The target was the large ribosomal subunit protein bL12 of Bdellovibrio bacteriovorus: MSLTNDQIVEALSAKTVLEIAELVKTLEEKWGVSAAAPVAAAAAGPAAAVEEKTAFDVILVDAGANKINVIKEVRGLTGLGLAEAKALVEAGNKAVKEGATKEDAEKIKKALEAAGAKVTVK

The starting design was a 72-residue, three-helix minibinder: SMEMAMALSILMAAAQVLRRKKVPKELARELRRRSEDIMLDILQQAAGSDEYRELERMADESARAWRDLVNQ

In silico complex, binder last:
């Protein structure tokens, strides 16, 4: 017998915020395998200034066959939430990065192409 | 599977309940990120199955609930 949404909400309403946070961690352990990449992330190395064209846009033309992997990459790249990143990926021909250096744009293009996407740098 | 659908339902309900409890924004953002990672992992595991479209719909609904929690 499956629980309805109302039954789940009722059960969770009796819990503290901490208990609900622990429930999310439990679900993460059961279902979330790839969260192991503990990147402090931060700003990658310094971008060297150049006198030539310094601003490139990375355009996601099409998500390809591996939409979920492309969405994951776009979330990391843009900071968008899942709904917004999914909409961007599904729309096609949308910039995922604007004003990147040539090196950054090519790195982003290669990462998205490795996930299966079709990408253009302009 | 039934377990995947239940997990997505639990994540959505958690966001709805937390919205009522006035949680700090930093915690809400952290739990949203973790929850969205779970949703994507479920969808990736369900890729190619007959259930995928329904699970994707449920994940979209859950993701909106988490967005609303953070942006309230």
């Amino acid at each position: 017998m499956s629980l309805t949404n109302d039954q789940i909400v009722e059960a969770l309403s009796a819990k503290t915020v901490l208990e609900i946070a622990e429930l999310v961690k439990t679900l993460e352990e059961k279902w979330g395998v790839s969260a192991a990449a503990p990147v402090a992330a931060a700003a990658a190395g310094p971008a060297a200034a150049v006198e030539e064209k310094t601003a490139f846009d990375v355009i996601l033309v099409d998500a390809g066959a591996n939409k979920i992997n492309v969405i994951k990459e776009v979330r990391g790249l843009t900071g968008l939430g899942l709904a917004e990143a999914k909409a961007l990926v599904e729309a096609g021909n949308k910039a995922v990065k604007e004003g990147a250096t040539k090196e950054d744009a090519e790195k982003i293009k290669k990462a998205l192409e490795a996930a299966g996407a079709k990408v253009t740098v302009k | 599977s039934m377990e995947m659908a239940m997990a997505l339902s639990i994540l959505m309900a958690a966001a709805q309940v937390l919205r009522r409890k006035k949680v700090p924004k930093e915690l809400a953002r952290e739990l949203r990120r973790r929850s969205e990672d779970i949703m994507l992992d479920i969808l990736q595991q369900a890729a190619g199955s007959d259930e995928y479209r329904e699970l994707e719909r449920m994940a979209d609904e859950s993701a909106r609930a988490w967005r609303d929690l953070v942006n309230q």

The site had two parts. Binder helix 1 lay along a largely hydrophobic target surface that included Val9, Leu12, Ile20, Leu27 and Trp31. Helix 3 met a more charged region around target Leu82, and helix 2 spanned both. All structures and outcomes were computed, not measured, with each swap's effect inferred from the predicted interface. Each candidate was compared with the parent sequence, the best design up to that point.

## Candidate 1: R33W

Binder Arg33, on helix 2, only grazed target Arg75. With tryptophan there, predicted affinity increased, and the swap was kept. Trp33 lay against target Arg75, Gly76 and Gly79, with a backbone hydrogen bond to Arg75. Glycines leave the backbone exposed, which probably suited a broad, flat ring.

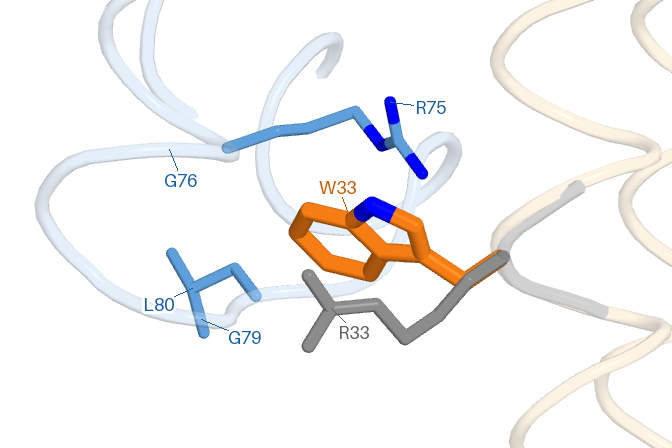
R33W near target Arg75, Gly76 and Gly79, with the old side chain gray, the new one orange and target residues blue. Dashes in these pictures mark polar contacts in a single prediction; the discussion ignores those that don't recur across predictions.

## Candidate 2: E56D

On helix 3, Glu56 formed salt bridges with target Lys67 and Lys86 but sat near target Glu90. Shortening it was predicted to be neutral, and the parent sequence stood. Asp56 retained only the Lys86 bridge, so lost attraction may have balanced relieved repulsion.

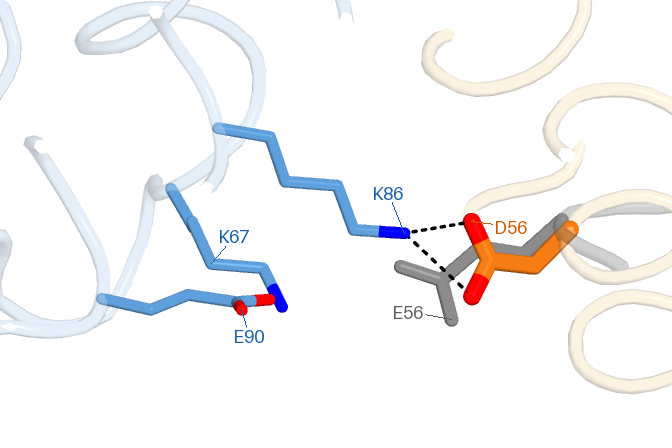
E56D beside target Lys67, Lys86 and Glu90.

## Candidate 3: L40V

Leu40, on helix 2, contacted target Ile68, Ile71, Lys72, Arg75 and Leu82. Valine was predicted to be beneficial and was carried forward. It touched only Ile68, Lys72 and Leu82 of that group. The contacts did not explain the gain, though a compact side chain may have fitted more easily.

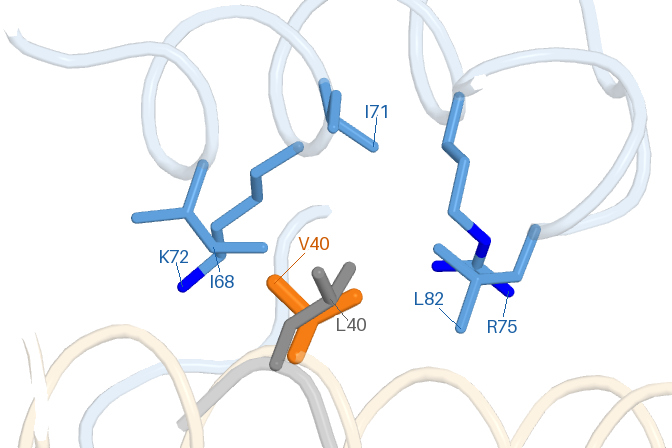
L40V among target Ile68, Lys72, Arg75 and Leu82.

## Candidate 4: A14L

Ala14, on helix 1, made slight contact with target Leu12 and Ile20. Predicted affinity decreased with leucine, so alanine stayed. Leu14 reached both residues and target Leu23, but binder Ile10 and Val17 lost contacts, suggesting that its bulk displaced its neighbours.

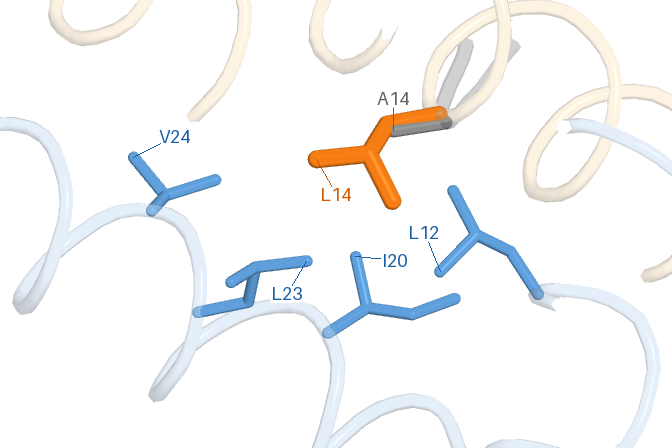
A14L facing target Leu12, Ile20 and Leu23.

## Candidate 5: Y52W

Tyr52, on helix 3, brushed target Ile68. The swap to tryptophan was predicted to be deleterious and was dropped. The larger ring packed more fully against that isoleucine, leaving the decline unexplained.

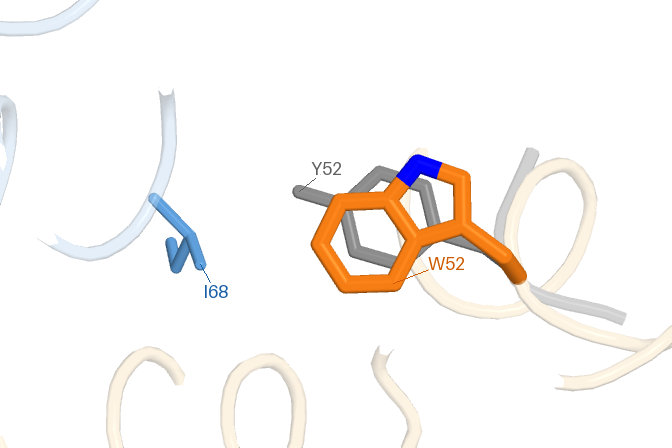
Y52W next to target Ile68.

## Candidate 6: W33A

In the current parent sequence, Trp33 covered target Pro38, Arg75 and Gly79. Cutting it back to alanine decreased predicted affinity, and tryptophan was retained. Ala33 scarcely reached target Arg75, and binder Trp66 lost target Val24. This supported the idea that the ring's broad surface mattered.

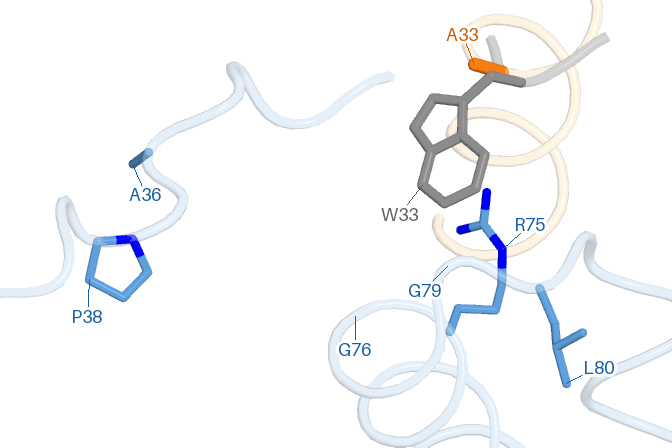
W33A near target Pro38, Arg75 and Gly79.

## Candidate 7: M39E

Met39, on helix 2, rested against target Leu82. Glutamate was predicted to be deleterious and was rejected. It hardly touched the leucine, while binder Asp37 came near the like charge of target Glu28. A carboxylate was probably a poor partner for a hydrophobic side chain.

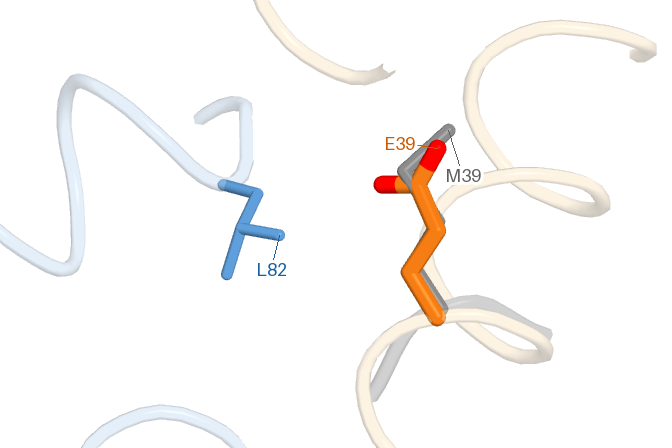
M39E beside target Leu82.

## Candidate 8: V17S and R34K

Binder Val17, on helix 1, nestled among target Val9, Leu12, Ser13 and Ile20, while Arg34 on helix 2 paired with target Glu28. Together the swaps decreased predicted affinity, and neither was kept. Lys34 preserved the salt bridge, whereas Ser17 contacted only target Leu12. Lost hydrophobic packing was a plausible cause, although neither swap was tested alone.

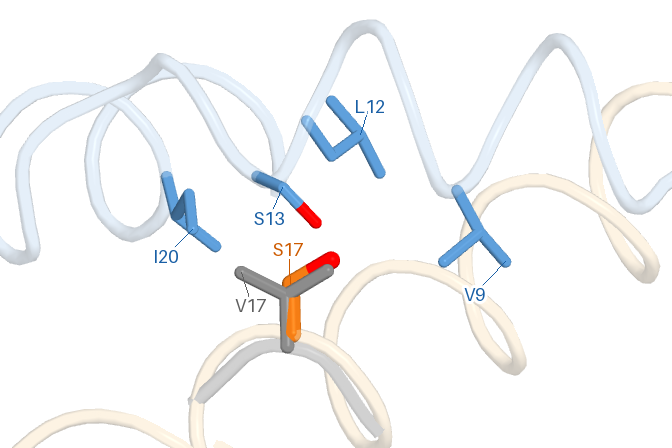
V17S among target Val9, Leu12, Ser13 and Ile20.

## Candidate 9: L11I and W33Y

Leu11, on helix 1, touched target Leu27, and binder Trp33 covered target Pro38, Arg75 and Gly79. The pair was predicted to be deleterious and was discarded. Ile11 kept its partner, but Tyr33 touched only target Arg75, without the backbone hydrogen bond. The smaller ring may have been responsible, though isoleucine could also have contributed.

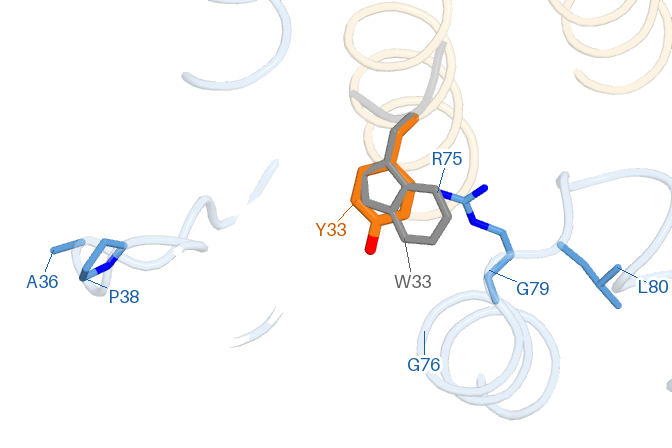
W33Y near target Pro38, Arg75 and Gly79.

## Candidate 10: L11F

Binder Leu11, adjoining target Leu27, was next changed alone. Predicted affinity decreased, so leucine remained. Phe11 still met Leu27, but binder Glu36, Met39 and Trp66 lost packing against target Gly81, Leu82 and Val24, respectively. The rigid ring may have altered how the helices settled.

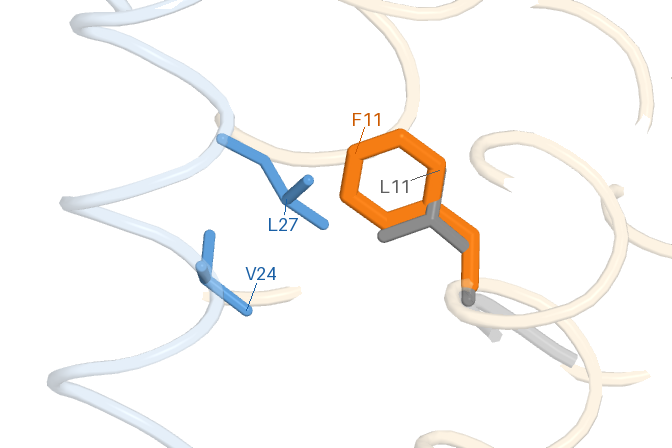
L11F beside target Val24 and Leu27.

## Candidate 11: A63Y

Ala63, on helix 3, sat against target Leu82. Tyrosine was predicted to be strongly deleterious and was rejected. It kept that contact, reached target Ala83 and hydrogen-bonded to target Glu84. These additions did not account for the loss, but the space may have been too tight for a ring.

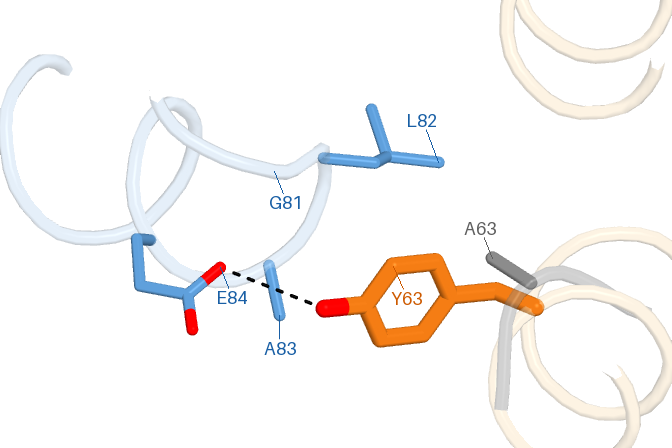
A63Y facing target Leu82, Ala83 and Glu84.

## Candidate 12: E36W and D41W

On helix 2, Glu36 formed a salt bridge with target Arg75 and a hydrogen bond to the backbone of target Leu82, while Asp41 paired with target Lys72. Predicted affinity decreased sharply, and both swaps were dropped. Trp36 only skimmed target Asp57, and Trp41 met target Trp31 and Val33. The whole binder shifted, its Glu3 and Met4 leaving target Trp31. Lost charge pairing and added bulk were likely causes, but the two swaps could not be separated.

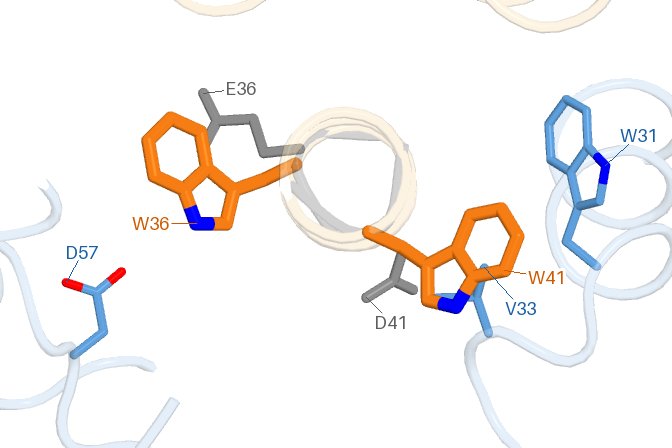
E36W and D41W near target Trp31, Val33 and Asp57, with the old binder overlaid on the new pose.

## Candidate 13: K21Y and V23L

Lys21, on helix 1, hydrogen-bonded to the target backbone at Ser13 and Lys15. Both it and binder Val23, in the following loop, touched target Val17. The combination was predicted to be deleterious and was set aside. Both new residues still met target Val17, but the Ser13 bond disappeared, and binder Leu31 lost target Val24. Either swap could have been responsible.

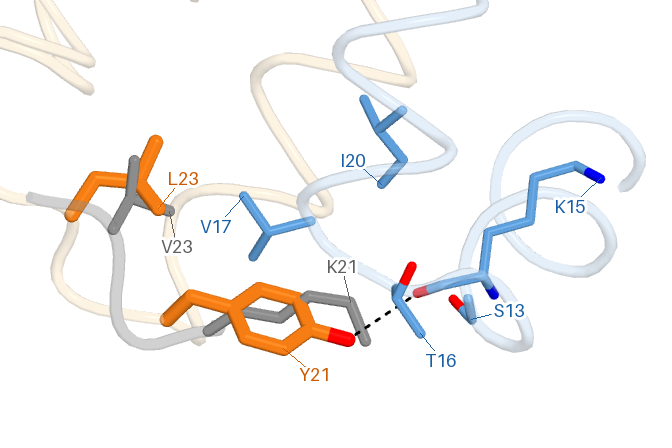
K21Y and V23L near target Ser13, Lys15 and Val17.

## Candidate 14: M4R and A7S

Met4 and Ala7, early in helix 1, both leaned on target Trp31. Predicted affinity increased, and both swaps entered the parent sequence. Arg4 and Ser7 maintained the packing, and Ser7 added a hydrogen bond to that tryptophan. Binder Glu3 gained target Lys30, although binder Asp41 lost its bridge to target Lys72. The new hydrogen bond may have helped, but neither swap could be credited alone.

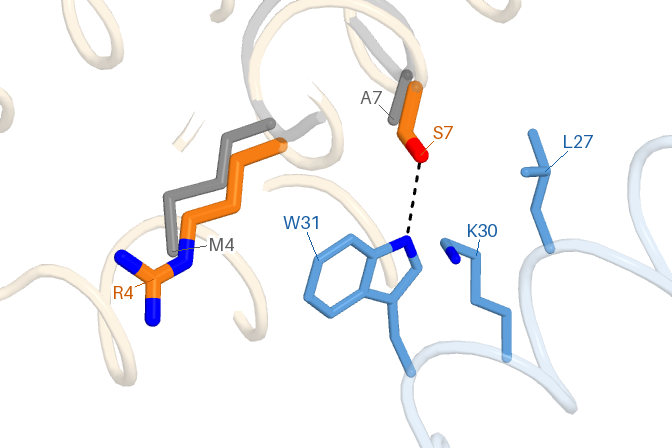
M4R and A7S beside target Leu27, Lys30 and Trp31.

## Candidate 15: M39V

Binder Met39 still rested on target Leu82. Valine left predicted affinity about the same and was not adopted. Unlike glutamate, it preserved the contact, suggesting that hydrophobic character mattered more here than length.

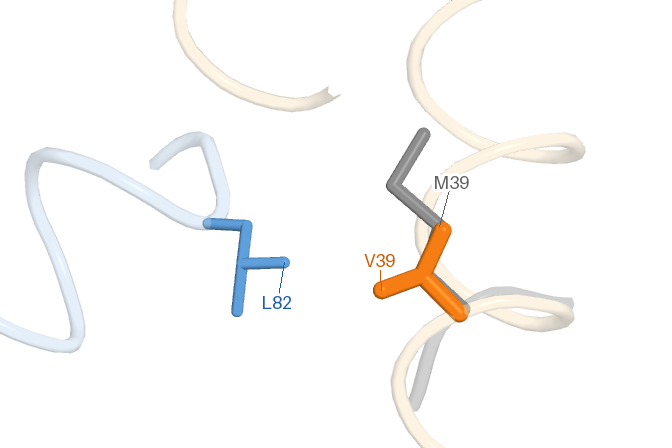
M39V beside target Leu82.

## Candidate 16: D37F

Asp37, on helix 2, formed a salt bridge with target Arg75. Phenylalanine brought a large decrease in predicted affinity and was discarded. Its ring lay against target Lys72 instead. Binder Asp41 regained its bridge to that lysine, apparently too little to replace the Arg75 pairing.

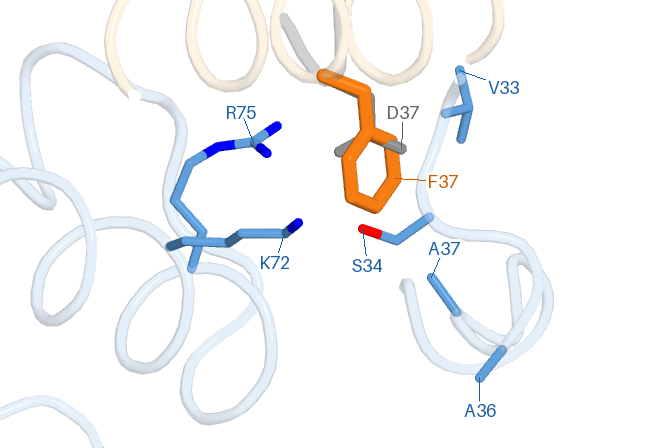
D37F near target Lys72 and Arg75.

## Candidate 17: Q16F

Gln16, on helix 1, hydrogen-bonded to target Asn5. The swap was predicted to be neutral, so glutamine stayed. Phe16 lost the bond and only grazed target Val9, implying that this polar contact contributed little.

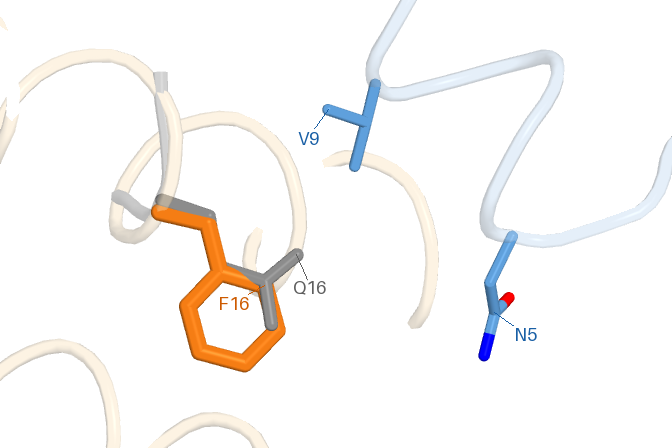
Q16F near target Asn5 and Val9.

## Candidate 18: I38V

Ile38, on helix 2, contacted target Leu27, Glu28 and Trp31. Predicted affinity was essentially unchanged, and the parent sequence stood. Valine reached the same residues, so the extra methyl group seemed dispensable.

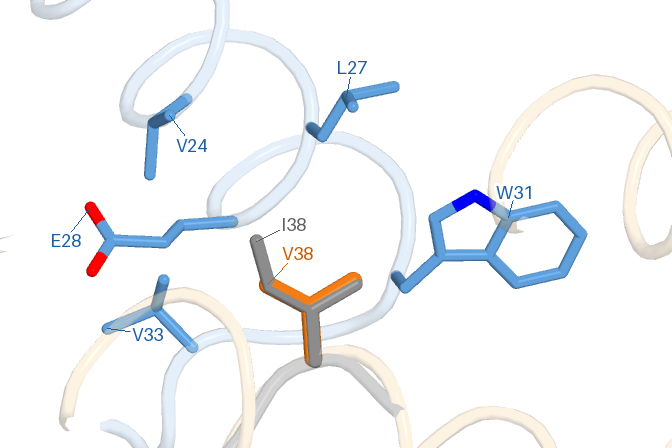
I38V among target Leu27, Glu28 and Trp31.

## Candidate 19: V17F

Binder Val17 sat among target Val9, Leu12, Ser13 and Ile20. Phenylalanine was predicted to be highly deleterious and was rejected. It lost target Val9 and Ile20, and binder Lys21 lost its bond to target Ser13. Together with the serine candidate, this suggested a pocket suited to a compact hydrophobic residue.

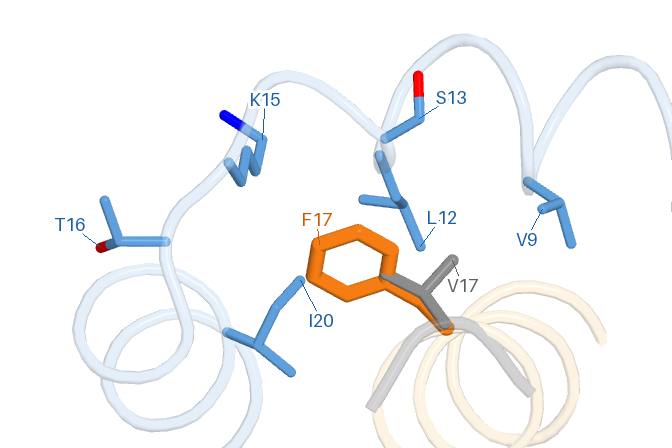
V17F among target Val9, Leu12, Ser13 and Ile20.

## The resulting design

Candidate 14, carrying M4R, A7S, R33W and L40V, was the best overall: SMERAMSLSILMAAAQVLRRKKVPKELARELRWRSEDIMVDILQQAAGSDEYRELERMADESARAWRDLVNQ

Its predicted affinity was far higher than that of the starting design, and its interface was modelled with confidence.

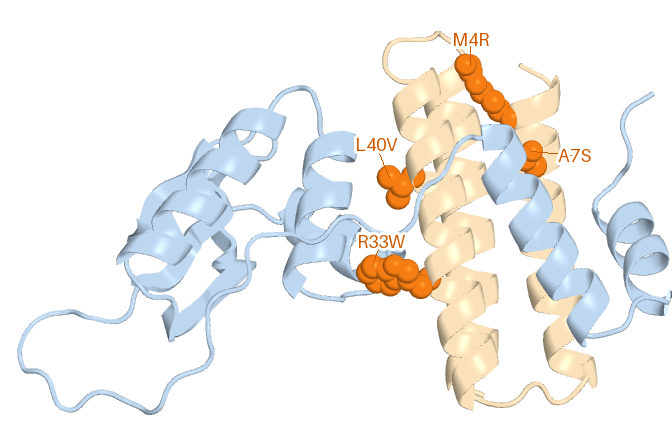
The final complex, with the target pale blue, the binder pale orange and side chains that differ from the start as orange spheres.

Along the target's hydrophobic surface, the predictions favored modestly sized nonpolar side chains: binder Leu11, Ala14, Val17 and either isoleucine or valine at 38. Around target Trp31, they favored binder Arg4 and Ser7 as a pair.

In the charged region, they favored a broad tryptophan ring at binder position 33, valine at 40, and a hydrophobic residue at 39 facing target Leu82. They also favored keeping the acidic partners of target Arg75, clearly binder Asp37 and possibly Glu36. The changes they disfavored were shrinking Trp33, placing an acid at 39, replacing Asp37 with a nonpolar ring, and adding bulk at 11, 14, 17, 52 or 63, even where the larger side chain made new contacts.